Reading a Nanobody Interface on a WD-Domain Strand Pair, One Substitution at a Time

A lone aspartate stands out at this site: an acidic side chain on a strand, with tyrosines and several basic residues close by. It belongs to the target, a WD domain (G-beta repeat protein) from Chromadorea. The binder is a nanobody, a single antibody domain. All structures here are computed, and so is the direction of every change in binding; no measurement has confirmed any of it.

Target sequence: MNILRKQVIVGTVRGRVLFYSVSGGELMAEVCAHARAVTCISVAPESAYVLTGSEDGRFIVYKLHTRKPQAYQLDLTFKKSVLNKVEYRFSDELPNCAIMGAQFTNGRGSNIAVACFDHNAIYGYRIVKKASV
Starting nanobody sequence: EVQLQASGGGLVQAGGSLRLSCAASGSTKGIQDMAWYRQSPGKERELVAKSSIYGTFYADSVKGRFTISNDAAKNTVDLQMNSLKPEDTAVYYCNAQKALGDDDYYIIKFVWGQGTQVTVSS

Co-folded model of the target and the binder:
């Protein structure tokens, strides 16, 4: 069970990722993320990043936004009743891989480790945001 | 996907030599660096030698004794280890890095190979 920004994040065997409010248990978001079972979830509290991995060989990184008065906001268009929303950030697909483990290895969510079923290798990712002009 | 095959480990007497070889296969386009690391029991994995598009780098403990060589056409990296000492005993790991990314992000993908045991007896 993974908690980030007062939401519980749940992956299903059908490849959906569900975000529930901790306080009321209300479904805040549902993402049709993966073609197969979600096998792993990791959170990076400093960035509000979420990582999901799946038997479909894909992992996906999302940002969980909040709507606080002082919070910096980049999203222009979603007007839903929920205070938070989920934004796609990055993904990769590893051919012939059923991901059995994926996690952020730091609190910022810039380093990821991925393990595939029946592979004799660990795959790592370092994500660096390109500098703005 | 990139896969790494390491070979050449074994048992050798102090003062002897071994040659490790690591071949990358699969989606090898974009590999920038190939390197050898080692890990002794109870210690953290350490860089031994790296062949990079920016040059060749060696740990101080192996300079003058170890030589890394790269064949970019075959995507292989070899580590020639001469004048071996008991403290060189470790599991040696091959590593490759490749760049990915889009307009907003620079992504570095790492692949670690299986380890190969090197044991140096006195």
């Amino acid at each position: 069970m993974n908690i980030l920004r007062k939401q519980v994040i749940v992956g299903t065997v059908r490849g959906r990722v569900l975000f529930y409010s901790v306080s009321g248990g209300e479904l805040m978001a549902e993402v049709c993320a993966h073609a197969r079972a979600v096998t792993c979830i990791s959170v990076a509290p400093e960035s509000a990043y979420v990582l999901t991995g799946s038997e479909d060989g894909r992992f996906i990184v999302y940002k969980l936004h909040t709507r606080k008065p002082q919070a910096y906001q980049l999203d222009l268009t979603f007007k839903k009743s929920v205070l938070n929303k989920v934004e796609y950030r990055f993904s990769d697909e590893l051919p012939n891989c059923a991901i059995m483990g994926a996690q952020f290895t730091n609190g910022r969510g810039s380093n990821i480790a991925v393990a595939c079923f029946d592979h004799n290798a660990i795959y790592g990712y370092r994500i660096v945001k390109k500098a703005s002009v | 996907e990139v896969q790494l095959q390491a070979s050449g480990g074994g048992l050798v007497q102090a003062g002897g030599s071994l040659r490790l070889s690591c071949a990358a296969s699969g989606s090898t386009k974009g590999i920038q660096d190939m390197a050898w690391y080692r890990q002794s029991p109870g210690k953290e994995r350490e860089l031994v030698a790296k062949s990079s598009i920016y040059g060749t780098f060696y740990a101080d403990s192996v300079k003058g004794r170890f030589t890394i060589s790269n064949d970019a056409a075959k995507n292989t990296v070899d580590l020639q280890m001469n004048s071996l000492k008991p403290e060189d005993t470790a599991v040696y790991y091959c590593n490759a890095q490749k760049a990915l990314g889009d307009d907003d992000y620079y992504i570095i993908k790492f692949v670690w190979g299986q380890g190969t045991q090197v044991t140096v007896s006195s």

Numbering runs sequentially along each chain. The aspartate is D92. Its strand also carries R89, F90, E93 and L94, and a second stretch of strand runs from I122 to K129, with K130 in the loop just after it. This surface mixes greasy patches, aromatic rings and charge, so each binder residue has to suit its own small neighborhood. Each mutant below is compared with the baseline, meaning the best design so far.

1. The first mutant carries V111->I, near the end of the binder's CDR3 loop. The model gives no dependable placement for the starting nanobody, so the contacts of V111 cannot be read. The substitution is predicted to be harmless, and the baseline stays as it was. I111 has no reliable placement either. Valine and isoleucine are both greasy and branched, differing by one carbon, which may be why little changes.

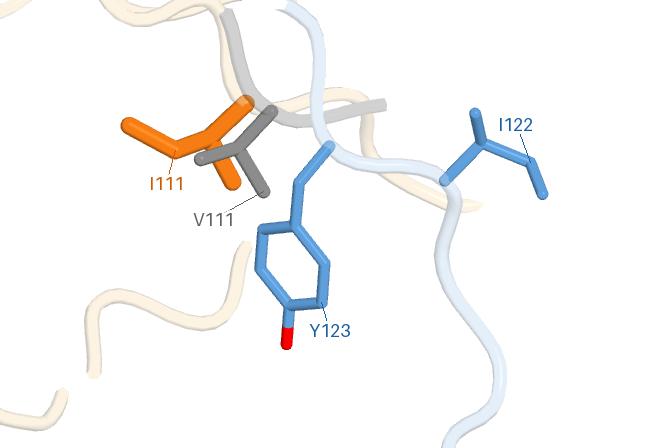
Close-up of V111->I, with the old side chain in gray, the new one in orange, and target residues I122 and Y123 in blue. Here and below, any dashes link polar atoms that lie close in one sampled model; the text counts only contacts that most of the models share.

2. Next comes D104->N, in the middle of CDR3, where the binder has three aspartates in a row. What D104 touches is again unreadable. This mutant ranks better and becomes the baseline, so N104 is carried forward. The loop now has a credible placement, with the backbone of N104 hydrogen-bonded to the backbone of the target's K130. That bond does not depend on the side chain, so it does not explain the gain; one possibility is that removing a charge eases repulsion among the neighboring acids.

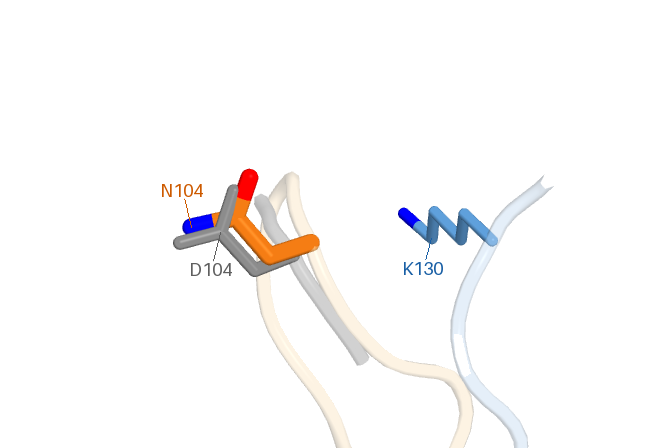
Close-up of D104->N beside target residue K130.

3. I108->L changes a CDR3 residue whose backbone pairs with that of the target's R126. The mutant ranks worse, and the baseline is kept. The model no longer places the loop with confidence, so there are no new contacts to compare. Leucine is as greasy as isoleucine and the same size, but it lacks the branch next to the backbone that favors an extended strand, and that may be the cost.

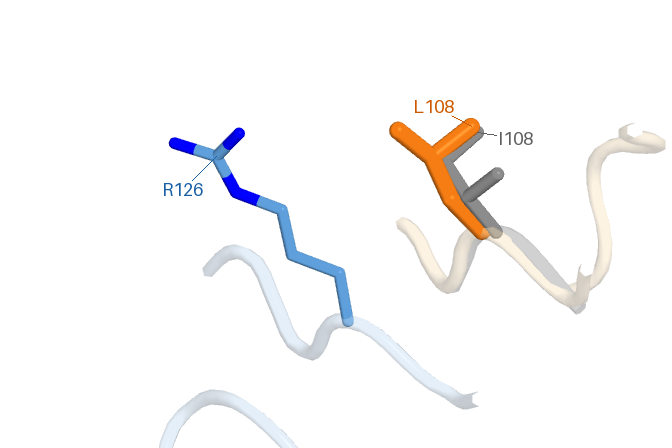
Close-up of I108->L beside target residue R126.

4. K109->E reverses a charge. In the baseline, the binder's K109 forms a salt bridge with the target's D92, and it hydrogen-bonds to Y125 and rests against it. The substitution is predicted to be very harmful, and it is not kept. No trustworthy placement remains. The likely reason is simple: glutamate is negative, as D92 is, so attraction gives way to repulsion.

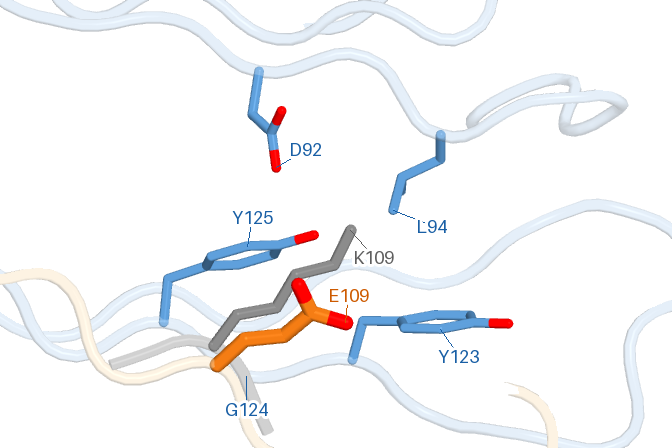
Close-up of K109->E, with target residues D92, L94, Y123, G124 and Y125.

5. L100->V trims a side chain early in CDR3. L100 makes only slight contact with the target's D92 and Y125. Even so, the mutant ranks worse, and L100 stays. The placement becomes unreliable, so the lost contacts cannot be itemized. Valine is shorter and may reach the target less well, though such light contacts explain the result only in part.

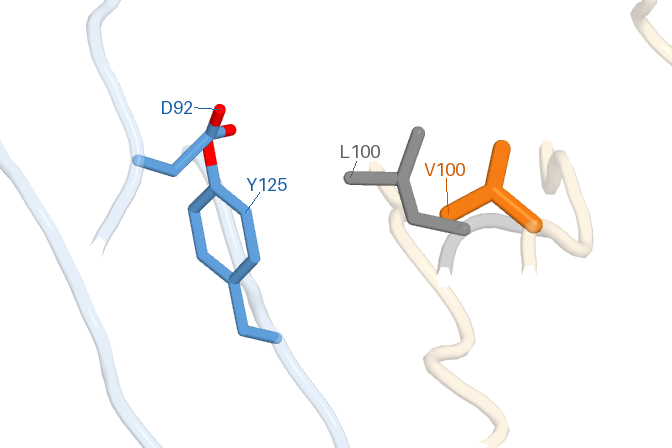
Close-up of L100->V, with target residues D92 and Y125.

6. L100->Y + D102->S + Y106->A alters three CDR3 positions together. L100 grazes D92 and Y125; D102 hydrogen-bonds to K130 through its own backbone; Y106 pairs with V128, backbone to backbone, and lies against K130. Taken together, the substitutions are predicted to be harmless, and the baseline does not change. Y100 gains a hydrogen bond to D92, while A106 keeps its backbone pairing but loses the contact with K130. S102 keeps its backbone bond, and I108 now leans on R126. Gains and losses may offset each other, but the trio cannot show what each substitution does alone.

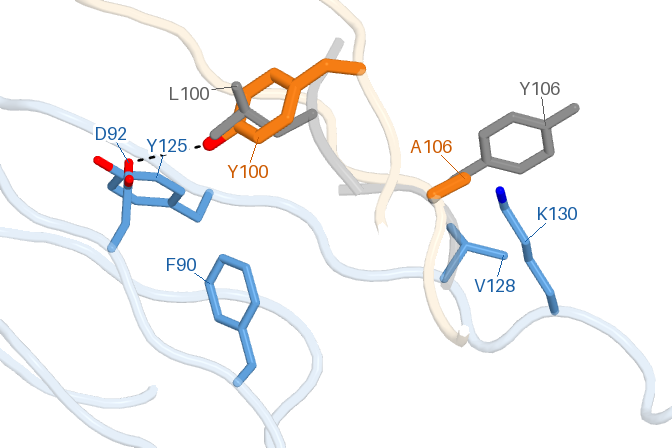
Close-up of L100->Y and Y106->A, with target residues F90, D92, Y125, V128 and K130.

7. D103->T replaces an acid that only brushes the target's K130. The mutant ranks level with the baseline, which is retained. T103 brushes K130 just as lightly, while L100 settles against Y125 and Y106 against V128. Position 103 seems to lie at the margin of the interface, where the loss of a charge matters little.

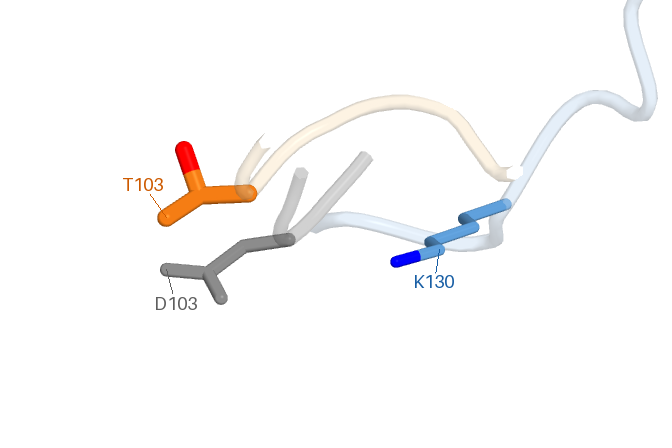
Close-up of D103->T beside target residue K130.

8. F110->R puts a long, charged chain in place of an aromatic ring near the end of CDR3. F110 pairs with G124 through the backbone, and its ring covers G124 and Y125. This mutant ranks far worse and is dropped. The loop loses its dependable placement. Arginine cannot supply the flat, greasy surface of phenylalanine, which probably accounts for much of the loss.

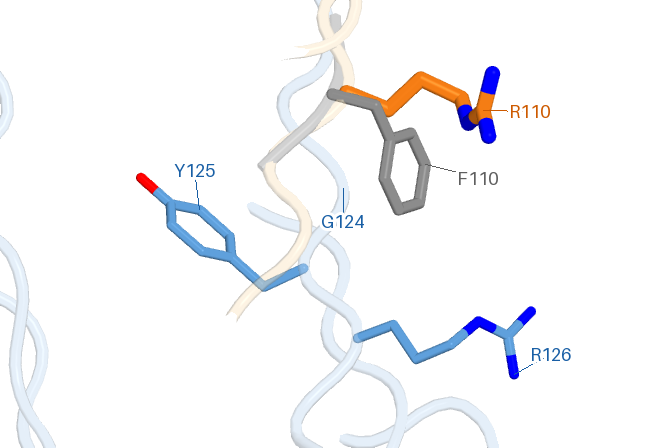
Close-up of F110->R, with target residues G124, Y125 and R126.

9. Y105->F removes a single hydroxyl group. Y105 hydrogen-bonds to the target's R89, and its ring rests on I127 and K129. The prediction is that this substitution is harmless, so Y105 remains in the baseline. F105 gives up the hydrogen bond but still covers I127 and K129, and now R89 too. Nearby, Y106 gains contact with V128 and I108 with R126. The ring seems to matter more here than the hydroxyl.

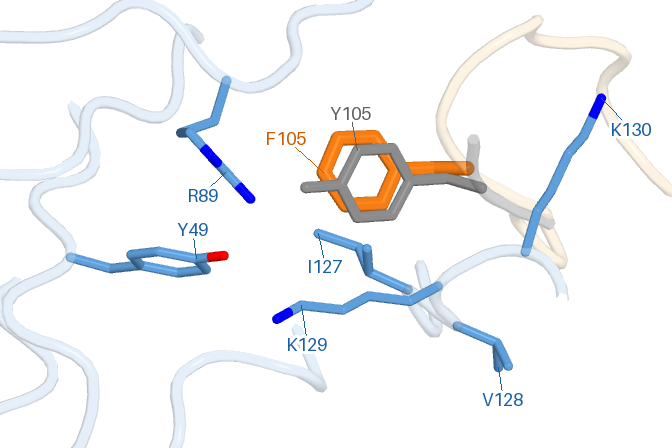
Close-up of Y105->F, with target residues Y49, R89, I127, V128, K129 and K130.

10. Y106->H + K109->G + V111->L is another triple. Y106 pairs with the backbone of V128 and covers K130; K109 bridges to D92 and contacts Y125; V111 sits against Y123. Together these substitutions are predicted to be strongly harmful, and none is carried forward. No credible placement survives. Glycine has no side chain with which to answer the charge of D92, a plausible contributor, but the three effects cannot be separated.

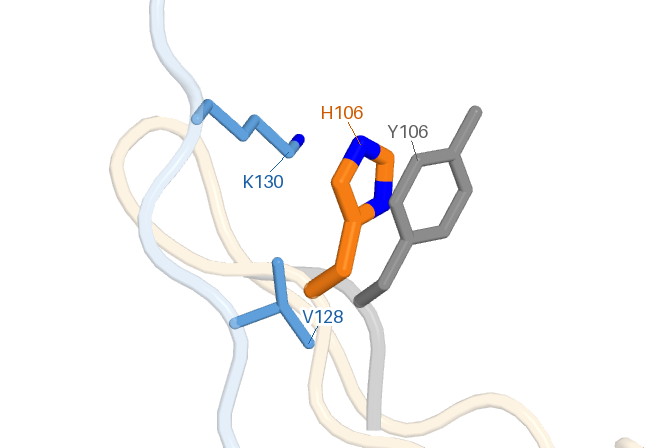
Close-up of Y106->H, with target residues V128 and K130.

11. I107->Q swaps a greasy CDR3 side chain for a polar one. I107 nestles against the target's F90 and I127. The result ranks far worse, and I107 is kept. The model can no longer place the loop reliably. Glutamine's polar amide is a poor match for two greasy neighbors, which fits the prediction.

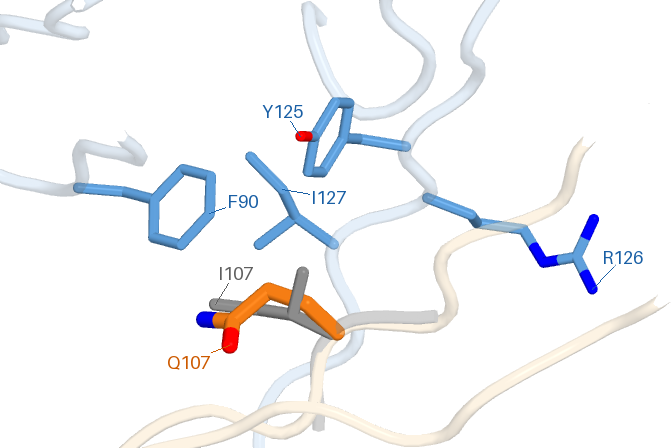
Close-up of I107->Q, with target residues F90, Y125, R126 and I127.

12. Q97->E + D102->N + D103->E spans the first half of CDR3. Q97 has no lasting contact with the target, D102 holds K130 through a backbone hydrogen bond, and D103 only grazes K130. The combination is predicted to be helpful, and all three substitutions enter the baseline. E97 forms a salt bridge with the target's R126, while N102 and E103 keep the earlier contacts. One backbone pairing is lost, between the binder's W112 and I122. The new pairing of opposite charges is the likeliest source of the gain, although the other two substitutions may contribute.

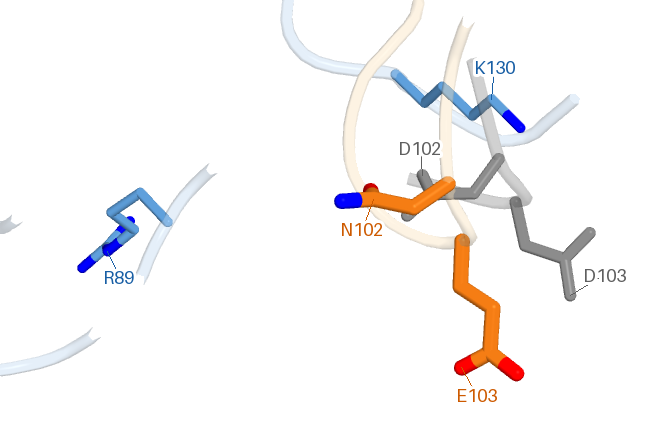
Close-up of D102->N and D103->E, with target residues R89 and K130.

13. N102->H + N104->T + I107->L starts from that new baseline. N102 and N104 both hold K130 through their backbones, and I107 covers F90 and I127. This mutant ranks worse, so the baseline stands. Yet every one of those contacts persists, and H102 even adds one with F90. The contacts do not explain the drop, and no single substitution can be blamed.

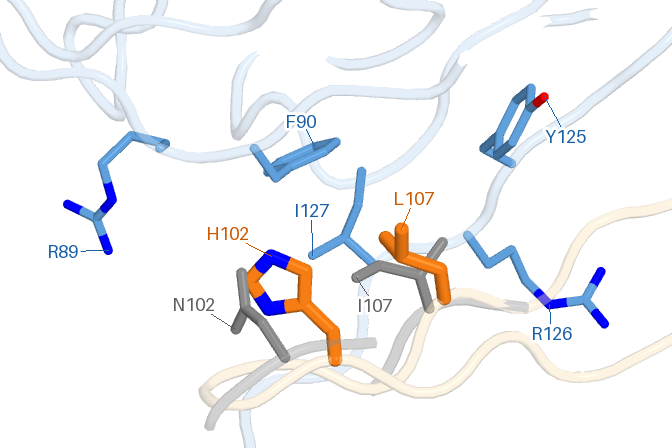
Close-up of N102->H and I107->L, with target residues R89, F90, Y125, R126 and I127.

14. Y106->M + F110->L + V111->M reshapes the end of CDR3. Y106 pairs with V128 by backbone; F110 pairs with G124 and covers G124, Y125 and R126; V111 touches Y123. The trio is predicted to be harmful and is set aside. M106 gains contact with V128, but L110 no longer covers R126 and M111 loses Y123. Elsewhere, the binder's E1 and V2 let go of Y123, and Y105 leaves I127. Leucine offers less surface than phenylalanine, one possible cause among three.

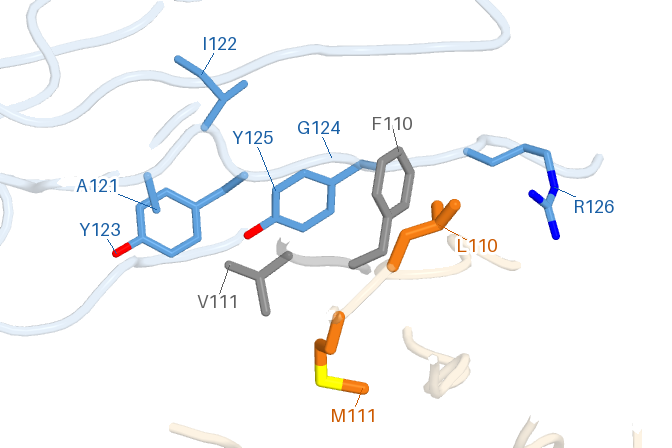
Close-up of F110->L and V111->M, with target residues A121, I122, Y123, G124, Y125 and R126.

15. I108->T returns to the position that pairs with R126 by backbone and also rests against its side chain. The mutant ranks better, and T108 joins the baseline. Both contacts with R126 remain. E1, at the binder's front end, now pairs with P95 by backbone and lies against it, and L100 reaches Y125. Threonine keeps the branch next to the backbone while being more polar, which may suit a spot beside a charged arginine.

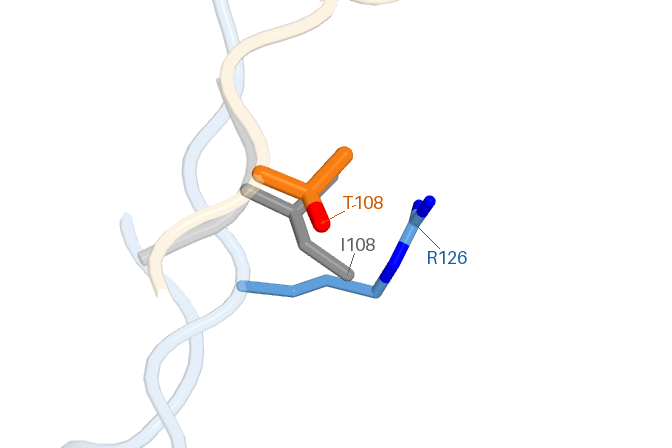
Close-up of I108->T beside target residue R126.

16. E97->D + Y106->Q + I107->Y tests three CDR3 positions at once. E97 bridges to R126, Y106 pairs with V128 and covers K130, and I107 covers F90 and I127. As a set, they are predicted to be harmful, and the baseline holds. D97 only skims R126, while Q106 keeps its contacts. Y107 adds Y125, and Y105 picks up R89 and F90, but E1 loses its backbone pairing with P95 and L100 loses Y125. Aspartate is one carbon shorter than glutamate, which may explain the weakened bridge, though not necessarily the whole result.

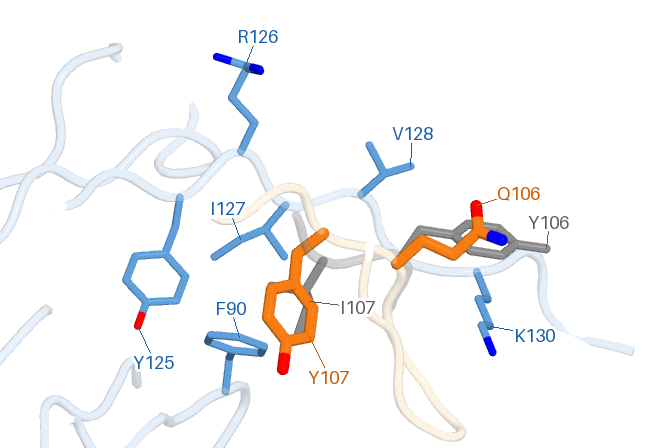
Close-up of Y106->Q and I107->Y, with target residues F90, Y125, R126, I127, V128 and K130.

17. N104->R + Y105->R + Y106->G brings two positive charges into mid-CDR3. N104 pairs with K130 by backbone, Y105 covers I127 and K129, and Y106 pairs with V128 and covers K130. This mutant ranks far worse and goes no further. The binder shifts on the target. R104 does find a salt bridge with D92 and a hydrogen bond to the backbone of S91, but R105 holds nothing steadily, G106 keeps only its backbone pairing, and E1, V2 and N102 each lose a backbone bond. Arginine at 105 faces the basic R89 and K129, so repulsion may contribute.

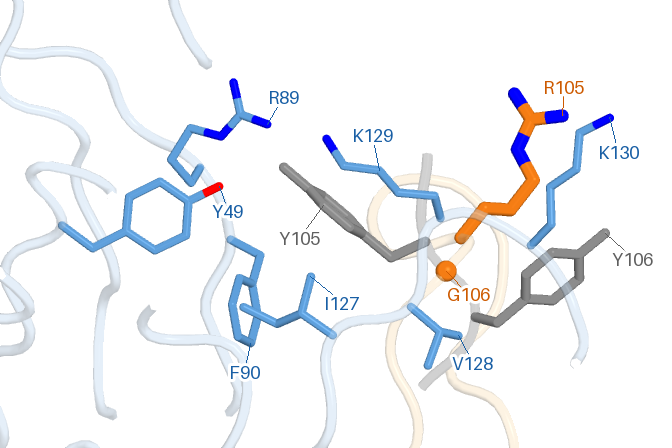
Close-up of Y105->R and Y106->G, with target residues Y49, R89, F90, I127, V128, K129 and K130.

18. F110->L now stands alone. F110 pairs with G124 by backbone, and its ring spreads over G124, Y125 and R126. The substitution is predicted to be very harmful, and F110 stays. L110 keeps the backbone pairing and its contact with G124 but loses Y125 and R126; E1 also separates from P95, and V2 from Y123. Leucine is greasy but has no ring, so the missing aromatic surface is the probable reason.

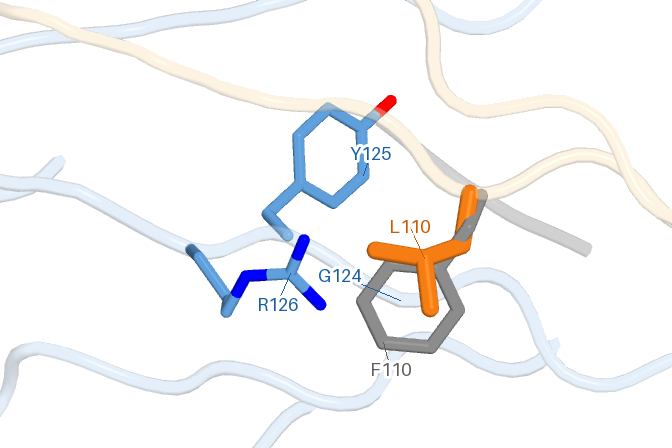
Close-up of F110->L, with target residues G124, Y125 and R126.

The overall best is therefore the baseline reached with I108->T. It differs from the start by Q97->E, D102->N, D103->E, D104->N and I108->T, and it ranks far better than the start, with moderate confidence in its modelled interface.

Final nanobody sequence: EVQLQASGGGLVQAGGSLRLSCAASGSTKGIQDMAWYRQSPGKERELVAKSSIYGTFYADSVKGRFTISNDAAKNTVDLQMNSLKPEDTAVYYCNAEKALGNENYYITKFVWGQGTQVTVSS

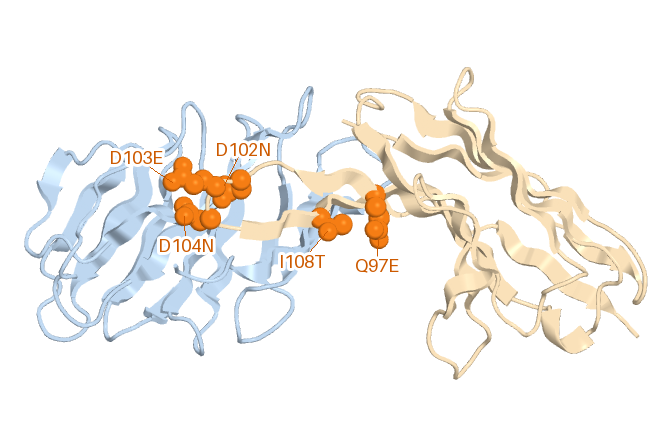
The whole final complex, with the target in pale blue, the binder in pale orange, and the side chains that differ from the start shown as orange spheres.

What does this target want from a binder? The predictions favor a CDR3 that lies along the strand from Y123 to K129, pairing backbone to backbone, with side chains matched to each neighbor. Position 110 calls for an aromatic ring over G124, Y125 and R126; leucine and arginine each fail there alone. Position 109 calls for a positive charge to meet D92, and an acid should be avoided. Position 107 calls for a greasy side chain against F90 and I127, not a polar glutamine; leucine and tyrosine appear only in losing combinations, so their own effects are unknown.

At 108, threonine is favored over isoleucine, and isoleucine over leucine. At 105 an aromatic ring is enough, with or without its hydroxyl, while arginine is doubtful. Position 97 appears to favor glutamate facing R126, though its benefit was never isolated. Asparagine is favored over aspartate at 104, and leucine over valine at 100.

Other positions give looser guidance. Position 103 tolerates change, and 102 works mainly through its backbone. Position 106 also pairs through its backbone, but its side chain was never tested alone. At 111, isoleucine looks harmless, while leucine and methionine appear only in losing groups. Finally, E1 and V2 add contacts near P95 and Y123 that are worth preserving.